# Side-chain edits in a minibinder against PtsN

A histidine on a strand, flanked by aliphatic side chains and arginines, marks this site on PtsN, the PTS IIA-like nitrogen regulatory protein of Gammaproteobacteria. Beside it runs a helix that offers leucines among polar residues.

Target sequence: MNLLSCLNPERTLVCAQVSSKKRAFEILSETLSSSCQSLSEQQVLDSLFNRERLGSTALGKGIAIPHGRCNGCDKAVCAILMLEEGVDYDAPDKQPVDILFAVLVPEKAHDEHLKTLSSIANLLKSDSFCRQLRNAYNNQALYDIVVAGLKKTEQVE

Starting binder, 63 residues: NKGKEILKFFGYSEEEFKNINFSPYTLALAIFIFFGIEDEEEKEELYEKIKKMTAEEALKYLQ

Predicted complex (target, then binder):
């Protein structure tokens, strides 16, 4: 699966004035639900929160991959939220999170679920890529960086 | 235990995971990335083993 297909410019956001994990999830839920006419913001928020309650989706180094499975979703949808200041996220390294790469997948699309999350985790292992994300000063710049990073990963053999 | 950490990250219980028929490639990809397996020969060897396993067998292998 091509991760570019789950993203668009409207779901890559640079945000100021986000002071909590809950507020970040609210923004992500609004963003993700805008692409699925059969899903409300609340349904998406519930899905993300239900997964988060099992344990933090933070990977460390300021990075989290909030995610959920949802019945109203017919394909994987992604959103990226780049925070100007990190928020407390119960990360394993106790660092605040400022990069959130969120994923929503259909509840029974198990292969798509594993593949999408694994690919995102692999992309975010690159310190140089994450540094570029942190230097994006608006939504379009953030989207362009992500597109370039995804193409580099797919074209480097 | 890394196998349990992977299940928790993806949001699957062990019982749920055992009843899902993941493709061998997808399961191997998740293992490579979350276990930090980067050597291509090691990836090929692990993938060949996983192709012969059920999800339950792969879970036991990881524990």
């Amino acid at each position: 699966m091509n991760l570019l297909s789950c993203l668009n410019p409207e779901r890559t956001l640079v945000c100021a004035q986000v002071s909590s994990k809950k507020r970040a999830f609210e923004i992500l839920s609004e963003t993700l639900s805008s692409s699925c006419q059969s899903l409300s913001e609340q349904q998406v928020l519930d899905s993300l929160f239900n997964r988060e309650r099992l344990g933090s989706t933070a990977l460390g180094k300021g990075i989290a991959i909030p995610h959920g499975r949802c019945n109203g979703c017919d394909k994987a949808v992604c959103a990226i939220l780049m925070l100007e200041e990190g928020v407390d996220y119960d990360a394993p390294d106790k660092q605040p999170v400022d990069i959130l790469f969120a994923v929503l997948v259909p509840e029974k699309a198990h292969d798509e679920h594993l593949k999408t999350l694994s690919s995102i985790a692999n992309l975010l292992k690159s310190d140089s890529f994450c540094r570029q994300l942190r230097n994006a000063y608006n939504n379009q710049a953030l989207y362009d960086i992500v597109v370039a990073g995804l193409k580099k990963t797919e074209q480097v053999e | 235990n890394k196998g349990k950490e992977i299940l928790k990250f993806f949001g699957y219980s062990e019982e749920e995971f055992k009843n899902i028929n993941f493709s061998p490639y997808t399961l191997a990809l998740a293992i490579f990335i979350f276990f930090g397996i980067e050597d291509e020969e090691e990836k090929e060897e692990l993938y060949e083993k996983i192709k012969k396993m059920t999800a339950e067998e792969a879970l036991k292998y990881l524990q």

All structures and outcomes here are computed, and none has been tested by experiment.

At the start, the binder's first helix places F9 against target H67 and F10 against target L114 and L117. Its third helix follows the target helix from D111 to K125. Each round edits the reference, meaning the best design so far, and is compared with it.

## Round 1: F10→Y and F34→K

Binder F10 lies against target H113, L114 and L117, while F34, in helix 3, covers target S118 and A121. Together the edits are expected to reduce affinity, and both are dropped. Y10 gains a hydrogen bond to target S118, but K34 makes no lasting contact. The cost may come from burying a hydroxyl, losing the ring at 34, or both.

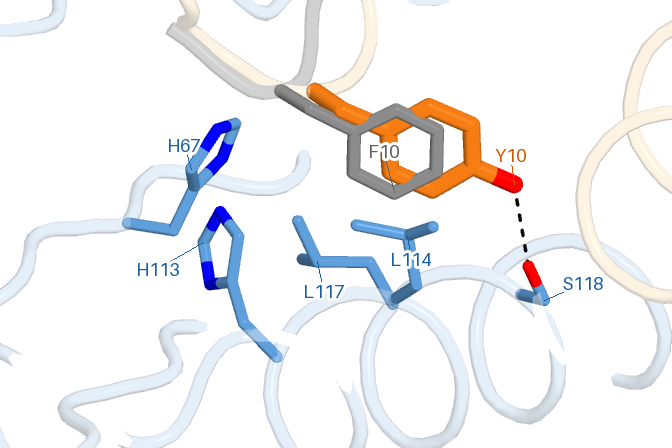
Binder F10→Y, with the old side chain gray, the new one orange, and target residues including H113, L114, L117 and S118 blue. In every panel, a dashed line is a polar contact in that particular model; only those that persist from model to model count as bonds in the text.

## Round 2: E16→Y and F34→G

E16, in binder helix 2, forms a salt bridge with target R69, and binder F34 rests on target S118 and A121. The variant is predicted to bind far more weakly and is discarded. It cannot be placed reliably on the target. Glycine removes packing and may loosen the helix, though the missing charge could also matter.

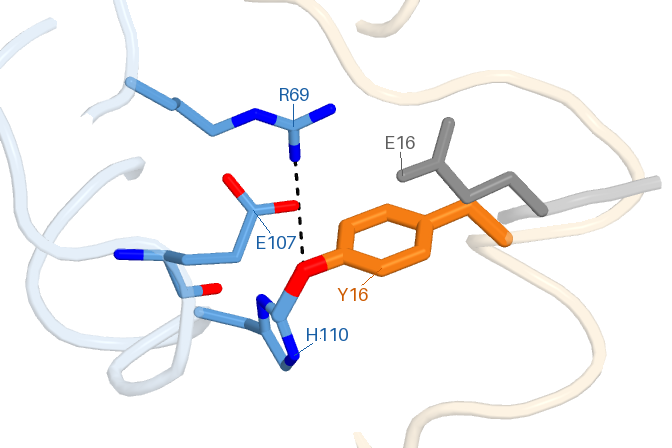
Binder E16→Y with target R69, E107 and H110.

## Round 3: I33→V

Binder I33, in helix 3, touches target S118, A121 and N122, and its backbone hydrogen-bonds to target K125. Valine is expected to enhance affinity, and this design becomes the reference. V33 has the same partners, so the contacts do not explain the gain. A smaller branched side chain may simply fit more comfortably.

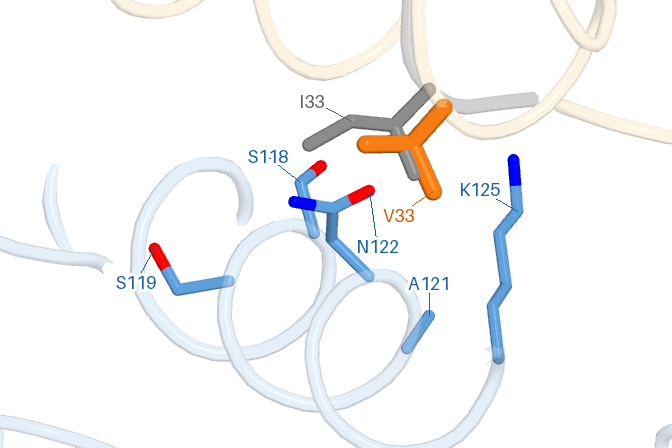
Binder I33→V with target S118, A121, N122 and K125.

## Round 4: F10→H and T26→V

Binder F10 meets target H113, L114 and L117. T26, in helix 3, hydrogen-bonds to target D111 and touches L114 and K115. Predicted binding is much weaker, so the reference stands. No dependable bound arrangement emerges. Plausibly, histidine is too polar for the leucines, or valine leaves the aspartate without its hydroxyl partner.

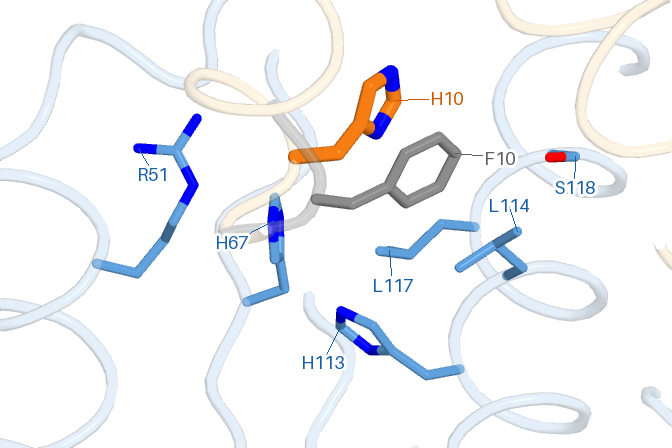
Binder F10→H, overlaid on the reference pose, with target H113, L114 and L117.

## Round 5: F9→L

Binder F9 nestles among target T57, L59, I65, H67 and L117, with backbone hydrogen bonds to target R51 and H67. This edit is expected to reduce affinity sharply and is not kept. The backbone bonds survive, but leucine packs only against target I65. Hydrophobicity alone seems insufficient in a pocket that suits a broad, flat ring.

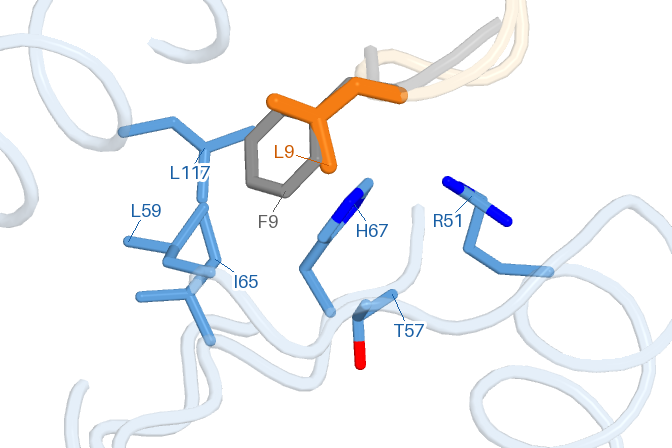
Binder F9→L with target T57, L59, I65, H67 and L117.

## Round 6: S23→K and F35→M

Binder loop residue S23 hydrogen-bonds to target D111 through both backbone and side chain, while F35, in helix 3, has no regular target partner. The pair is predicted to bind more tightly, and both edits carry forward. K23 keeps the backbone bond and lies against D111, M35 stays off the interface, and binder F9 loses touch with target T57. Positive charge near the aspartate may help, but neither edit is tested alone.

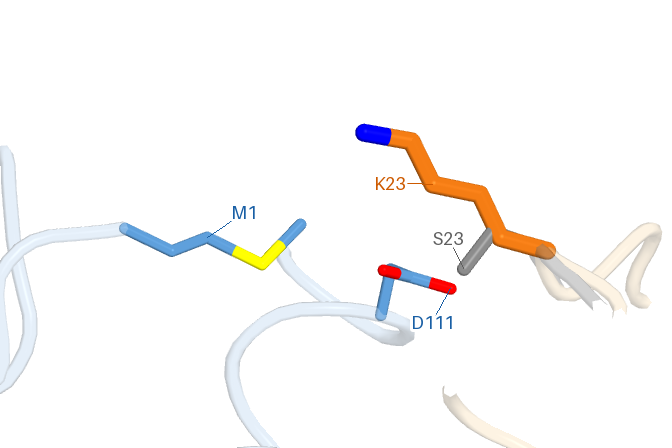
Binder S23→K with target M1 and D111.

## Round 7: I20→Q and A30→Q

I20, in a binder loop, leans on target H110, and A30, in helix 3, faces target L114. A large loss of affinity is predicted, and neither glutamine is retained. The binder's position becomes uncertain. Both edits put polar groups at packing positions, and there may be little room at 30.

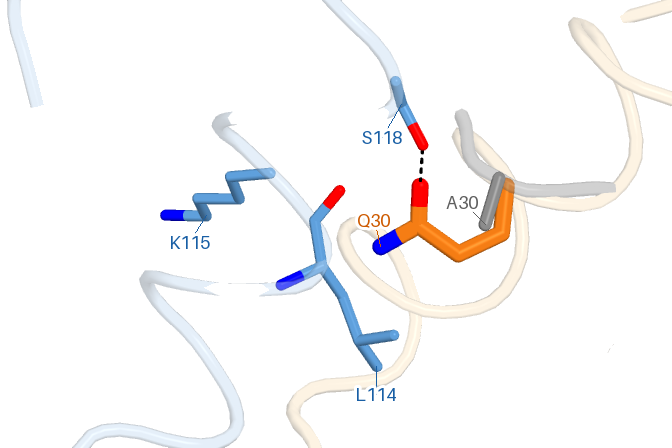
Binder A30→Q with target L114, K115 and S118.

## Round 8: F32→I

F32, in binder helix 3, only grazes target K125. Expected affinity is about the same, and the reference keeps phenylalanine. I32 has no persistent target contact, which suggests that this position contributes little to the interface.

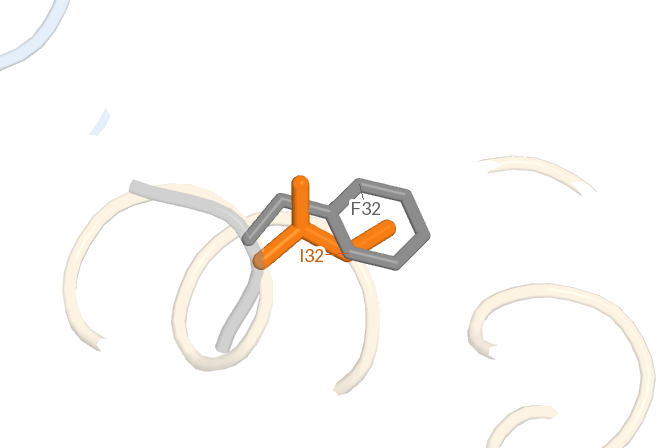
Binder F32→I, with no target residue near enough to draw.

## Round 9: K8→T

K8, in binder helix 1, hydrogen-bonds to target R51 through its backbone. Threonine leaves predicted binding essentially unchanged and is not adopted. It preserves that bond and adds a contact with target L54. An interaction made by the main chain probably tolerates this swap.

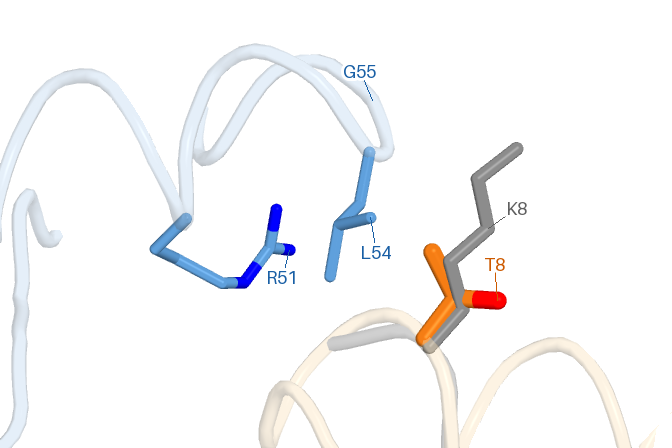
Binder K8→T with target R51, L54 and G55.

## Round 10: G3→K and E44→K

Neither G3, in binder helix 1, nor E44, in helix 4, holds a contact with the target. The variant is predicted to bind more tightly and becomes the reference. The lysines also stay off the interface, yet contacts shift elsewhere. Binder F17, Y25 and F34 pick up target L114, K115 and S118, respectively. Binder F10 loses its packing with target H113, Y12 with target L114, and E16 its salt bridge to target R69. The benefit is presumably indirect, perhaps from a steadier helix or altered overall charge.

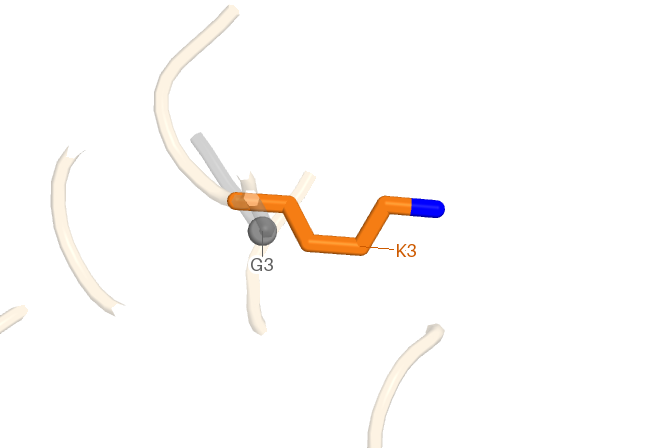
Binder G3→K, with no target residue within drawing distance.

## Round 11: K8→R and F9→A

Binder K8 now touches target L54 as well as bonding to R51, and binder F9 fills the pocket by target H67. The edits are expected to reduce affinity greatly and are dropped. R8 hydrogen-bonds to the backbone of target S56 and A58, while A9 scarcely reaches target H67 and L117. An emptied pocket is the likely cause given round 5, although arginine may contribute.

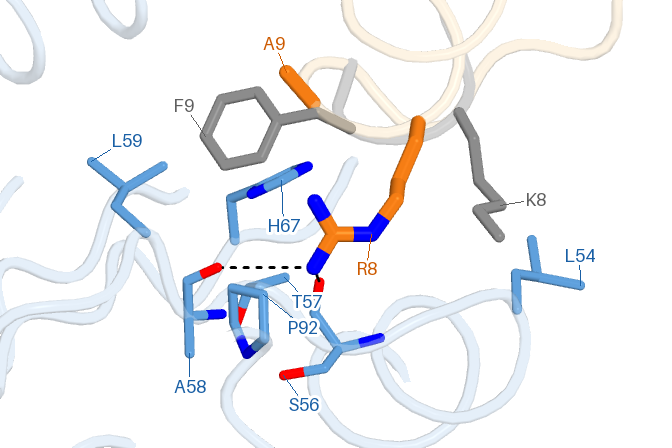
Binder F9→A and K8→R with target L54, S56, A58, L59 and H67.

## Round 12: F9→E and G11→H

Binder F9 occupies its largely nonpolar pocket, and the backbone of loop residue G11 bonds to target R69. Far weaker binding is predicted, leaving the reference in place. The variant finds no well-defined position on the target. Burying a carboxylate is probably costly, and histidine may strain a turn suited to glycine.

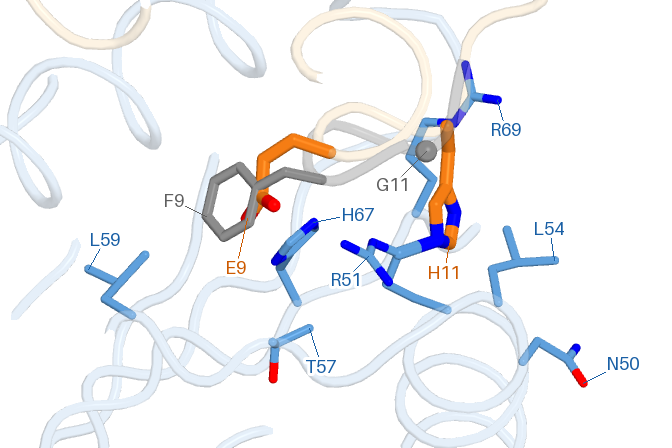
Binder F9→E and G11→H with target R51, L59, H67 and R69.

## Round 13: F34→Y

Binder F34 sits over target S118 and A121. Adding just a hydroxyl is expected to reduce affinity substantially, so phenylalanine stays. Y34 loses steady contact with the target, although binder E16 regains its salt bridge to target R69. The ring's tip may have no room for a polar group.

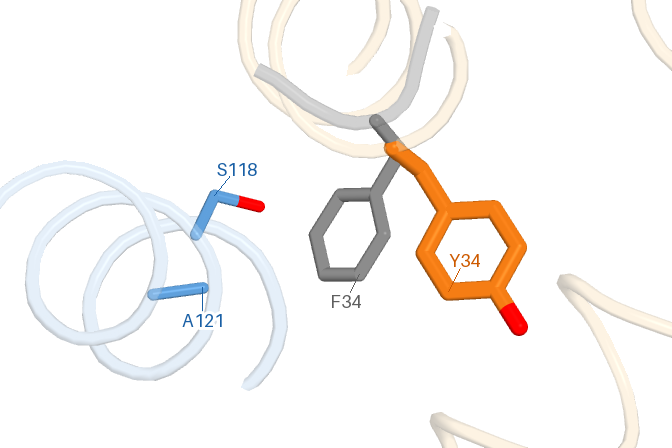
Binder F34→Y with target S118 and A121.

## Round 14: Y12→T and Y25→R

Binder loop residue Y12 hydrogen-bonds to target H110 and rests against H113. Y25, in helix 3, meets target K115 and E157. The variant is predicted to bind much more weakly and is set aside. Neither replacement engages the target, and binder F10 loses its backbone bond to target H113 and its contact with L117. Either tyrosine may help seat the neighbouring interface.

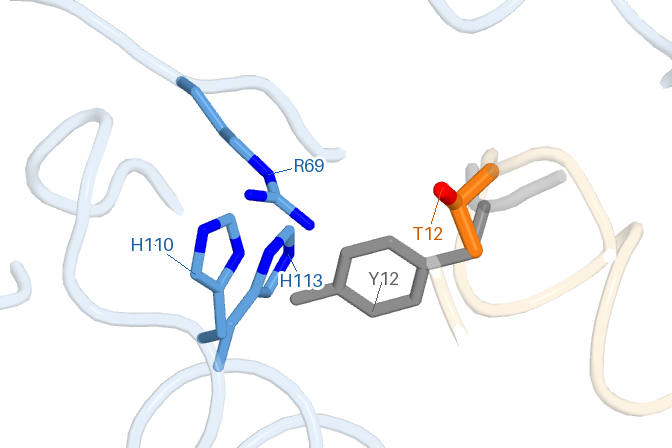
Binder Y12→T with target R69, H110 and H113.

## Round 15: F9→I

The ring of binder F9 spans target T57, L59, I65, H67 and L117. With isoleucine, predicted affinity falls steeply, and the edit is rejected. Only the backbone bonds to target R51 and H67 remain at this position. Like leucine, isoleucine apparently lacks the reach and shape to fill the pocket.

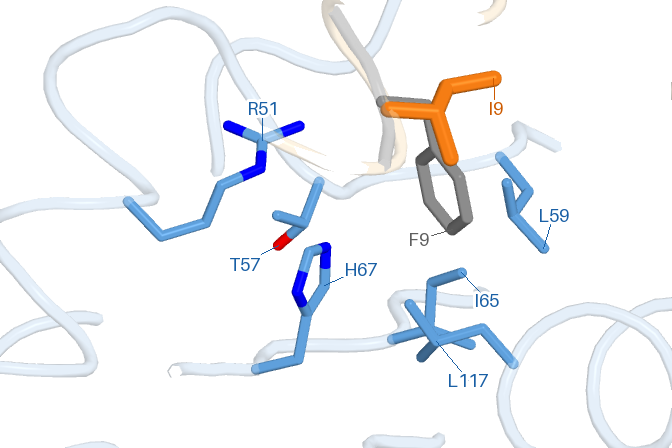
Binder F9→I with target T57, L59, I65, H67 and L117.

## Round 16: A30→R and V33→R

Binder A30 contacts target L114, while V33 contacts target A121 and N122 and bonds to K125 through its backbone. The arginines are expected to reduce affinity severely, and neither is kept. No trustworthy bound arrangement is found. Long, charged side chains probably cannot fit where the helices approach closely.

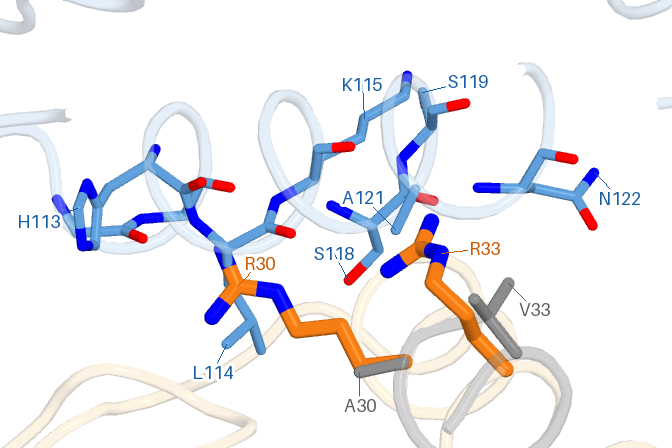
Binder V33→R and A30→R, overlaid on the reference pose, with target L114, K115, S118, A121 and N122.

## Round 17: Y12→E and E16→L

Binder Y12 engages target H110 and H113, whereas E16 now only brushes target R69. This design is predicted to bind far more weakly, and the reference holds. E12 forms a salt bridge with R69, and L16 hardly reaches H110. Binder F10 loses target L117, and F34 loses target S118 and A121. The new charge pair seems a poor trade for aromatic packing, though the two edits cannot be separated.

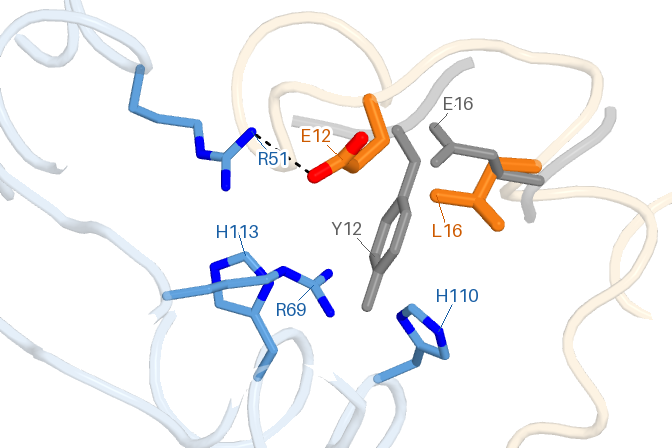
Binder Y12→E and E16→L with target R51, R69, H110 and H113.

## Round 18: K8→L and A30→S

Binder K8 contacts target R51 and L54, and A30 abuts target L114. Weaker binding is predicted, so both edits are left behind. The new residues keep the same partners, but binder F34 slips off target S118. A hydroxyl beside the target's leucine may be unfavourable, although the contacts do not settle the cause.

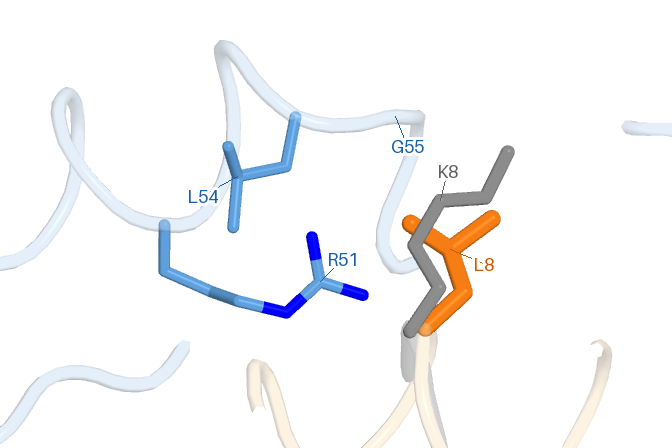
Binder K8→L with target R51, L54 and G55.

## Round 19: T26→D

Binder T26 hydrogen-bonds to target D111 and fits against it, L114 and K115. Aspartate is expected to reduce affinity strongly and is not carried forward. D26 still touches K115 but puts its negative charge close to D111. Repulsion in place of a hydrogen bond is the likely problem, and binder F17, F22 and Y25 also lose contacts.

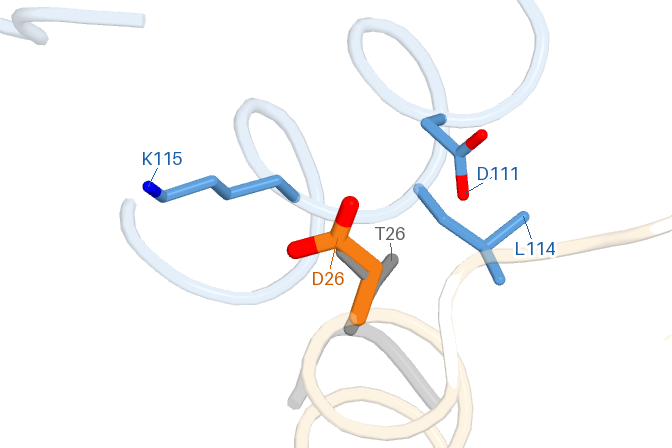
Binder T26→D with target D111, L114 and K115.

## The final design

The best design is the one from round 10, carrying G3→K, S23→K, I33→V, F35→M and E44→K. It is predicted to bind far more tightly than the start, and its interface is modelled with confidence.

Final sequence: NKKKEILKFFGYSEEEFKNINFKPYTLALAIFVFMGIEDEEEKKELYEKIKKMTAEEALKYLQ

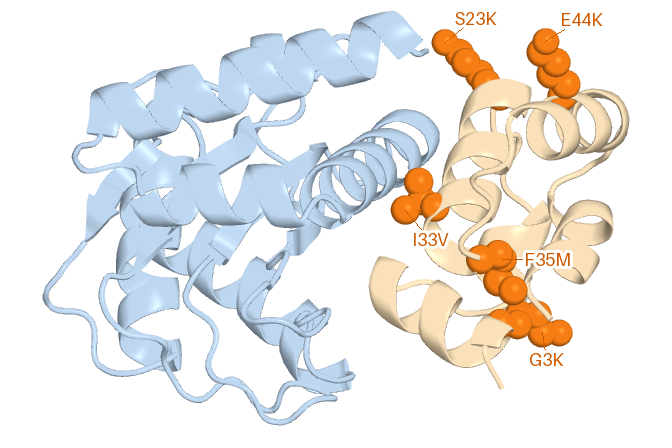
The final complex, with the target pale blue, the binder pale orange, and side chains that differ from the start as orange spheres.

## What PtsN wants from a binder

The predictions favor phenylalanine at binder position 9, filling the pocket of target T57, L59, I65, H67 and L117, where even leucine and isoleucine fall well short. They also favor phenylalanine over tyrosine at 34, against target S118 and A121. Binder F10 on the target's leucines and Y12 by its H110 and H113 appear worth keeping, though that evidence comes from paired edits. Backbone hydrogen bonds from binder residues 8 to 11 accompany this packing.

Along the target helix, the predictions favor compact binder residues: threonine at 26 to bond with target D111, valine at 33, and probably alanine at 30. Lysines at binder 3, 23 and 44 and methionine at 35 belong to favorable pairs, with their individual roles unresolved, while positions 8 and 32 tolerate the single swaps tried.

The changes to avoid, on these predictions, are removing the ring at 9, adding a hydroxyl at 34, placing an acid beside target D111, and probably crowding positions 30 and 33 with long polar side chains.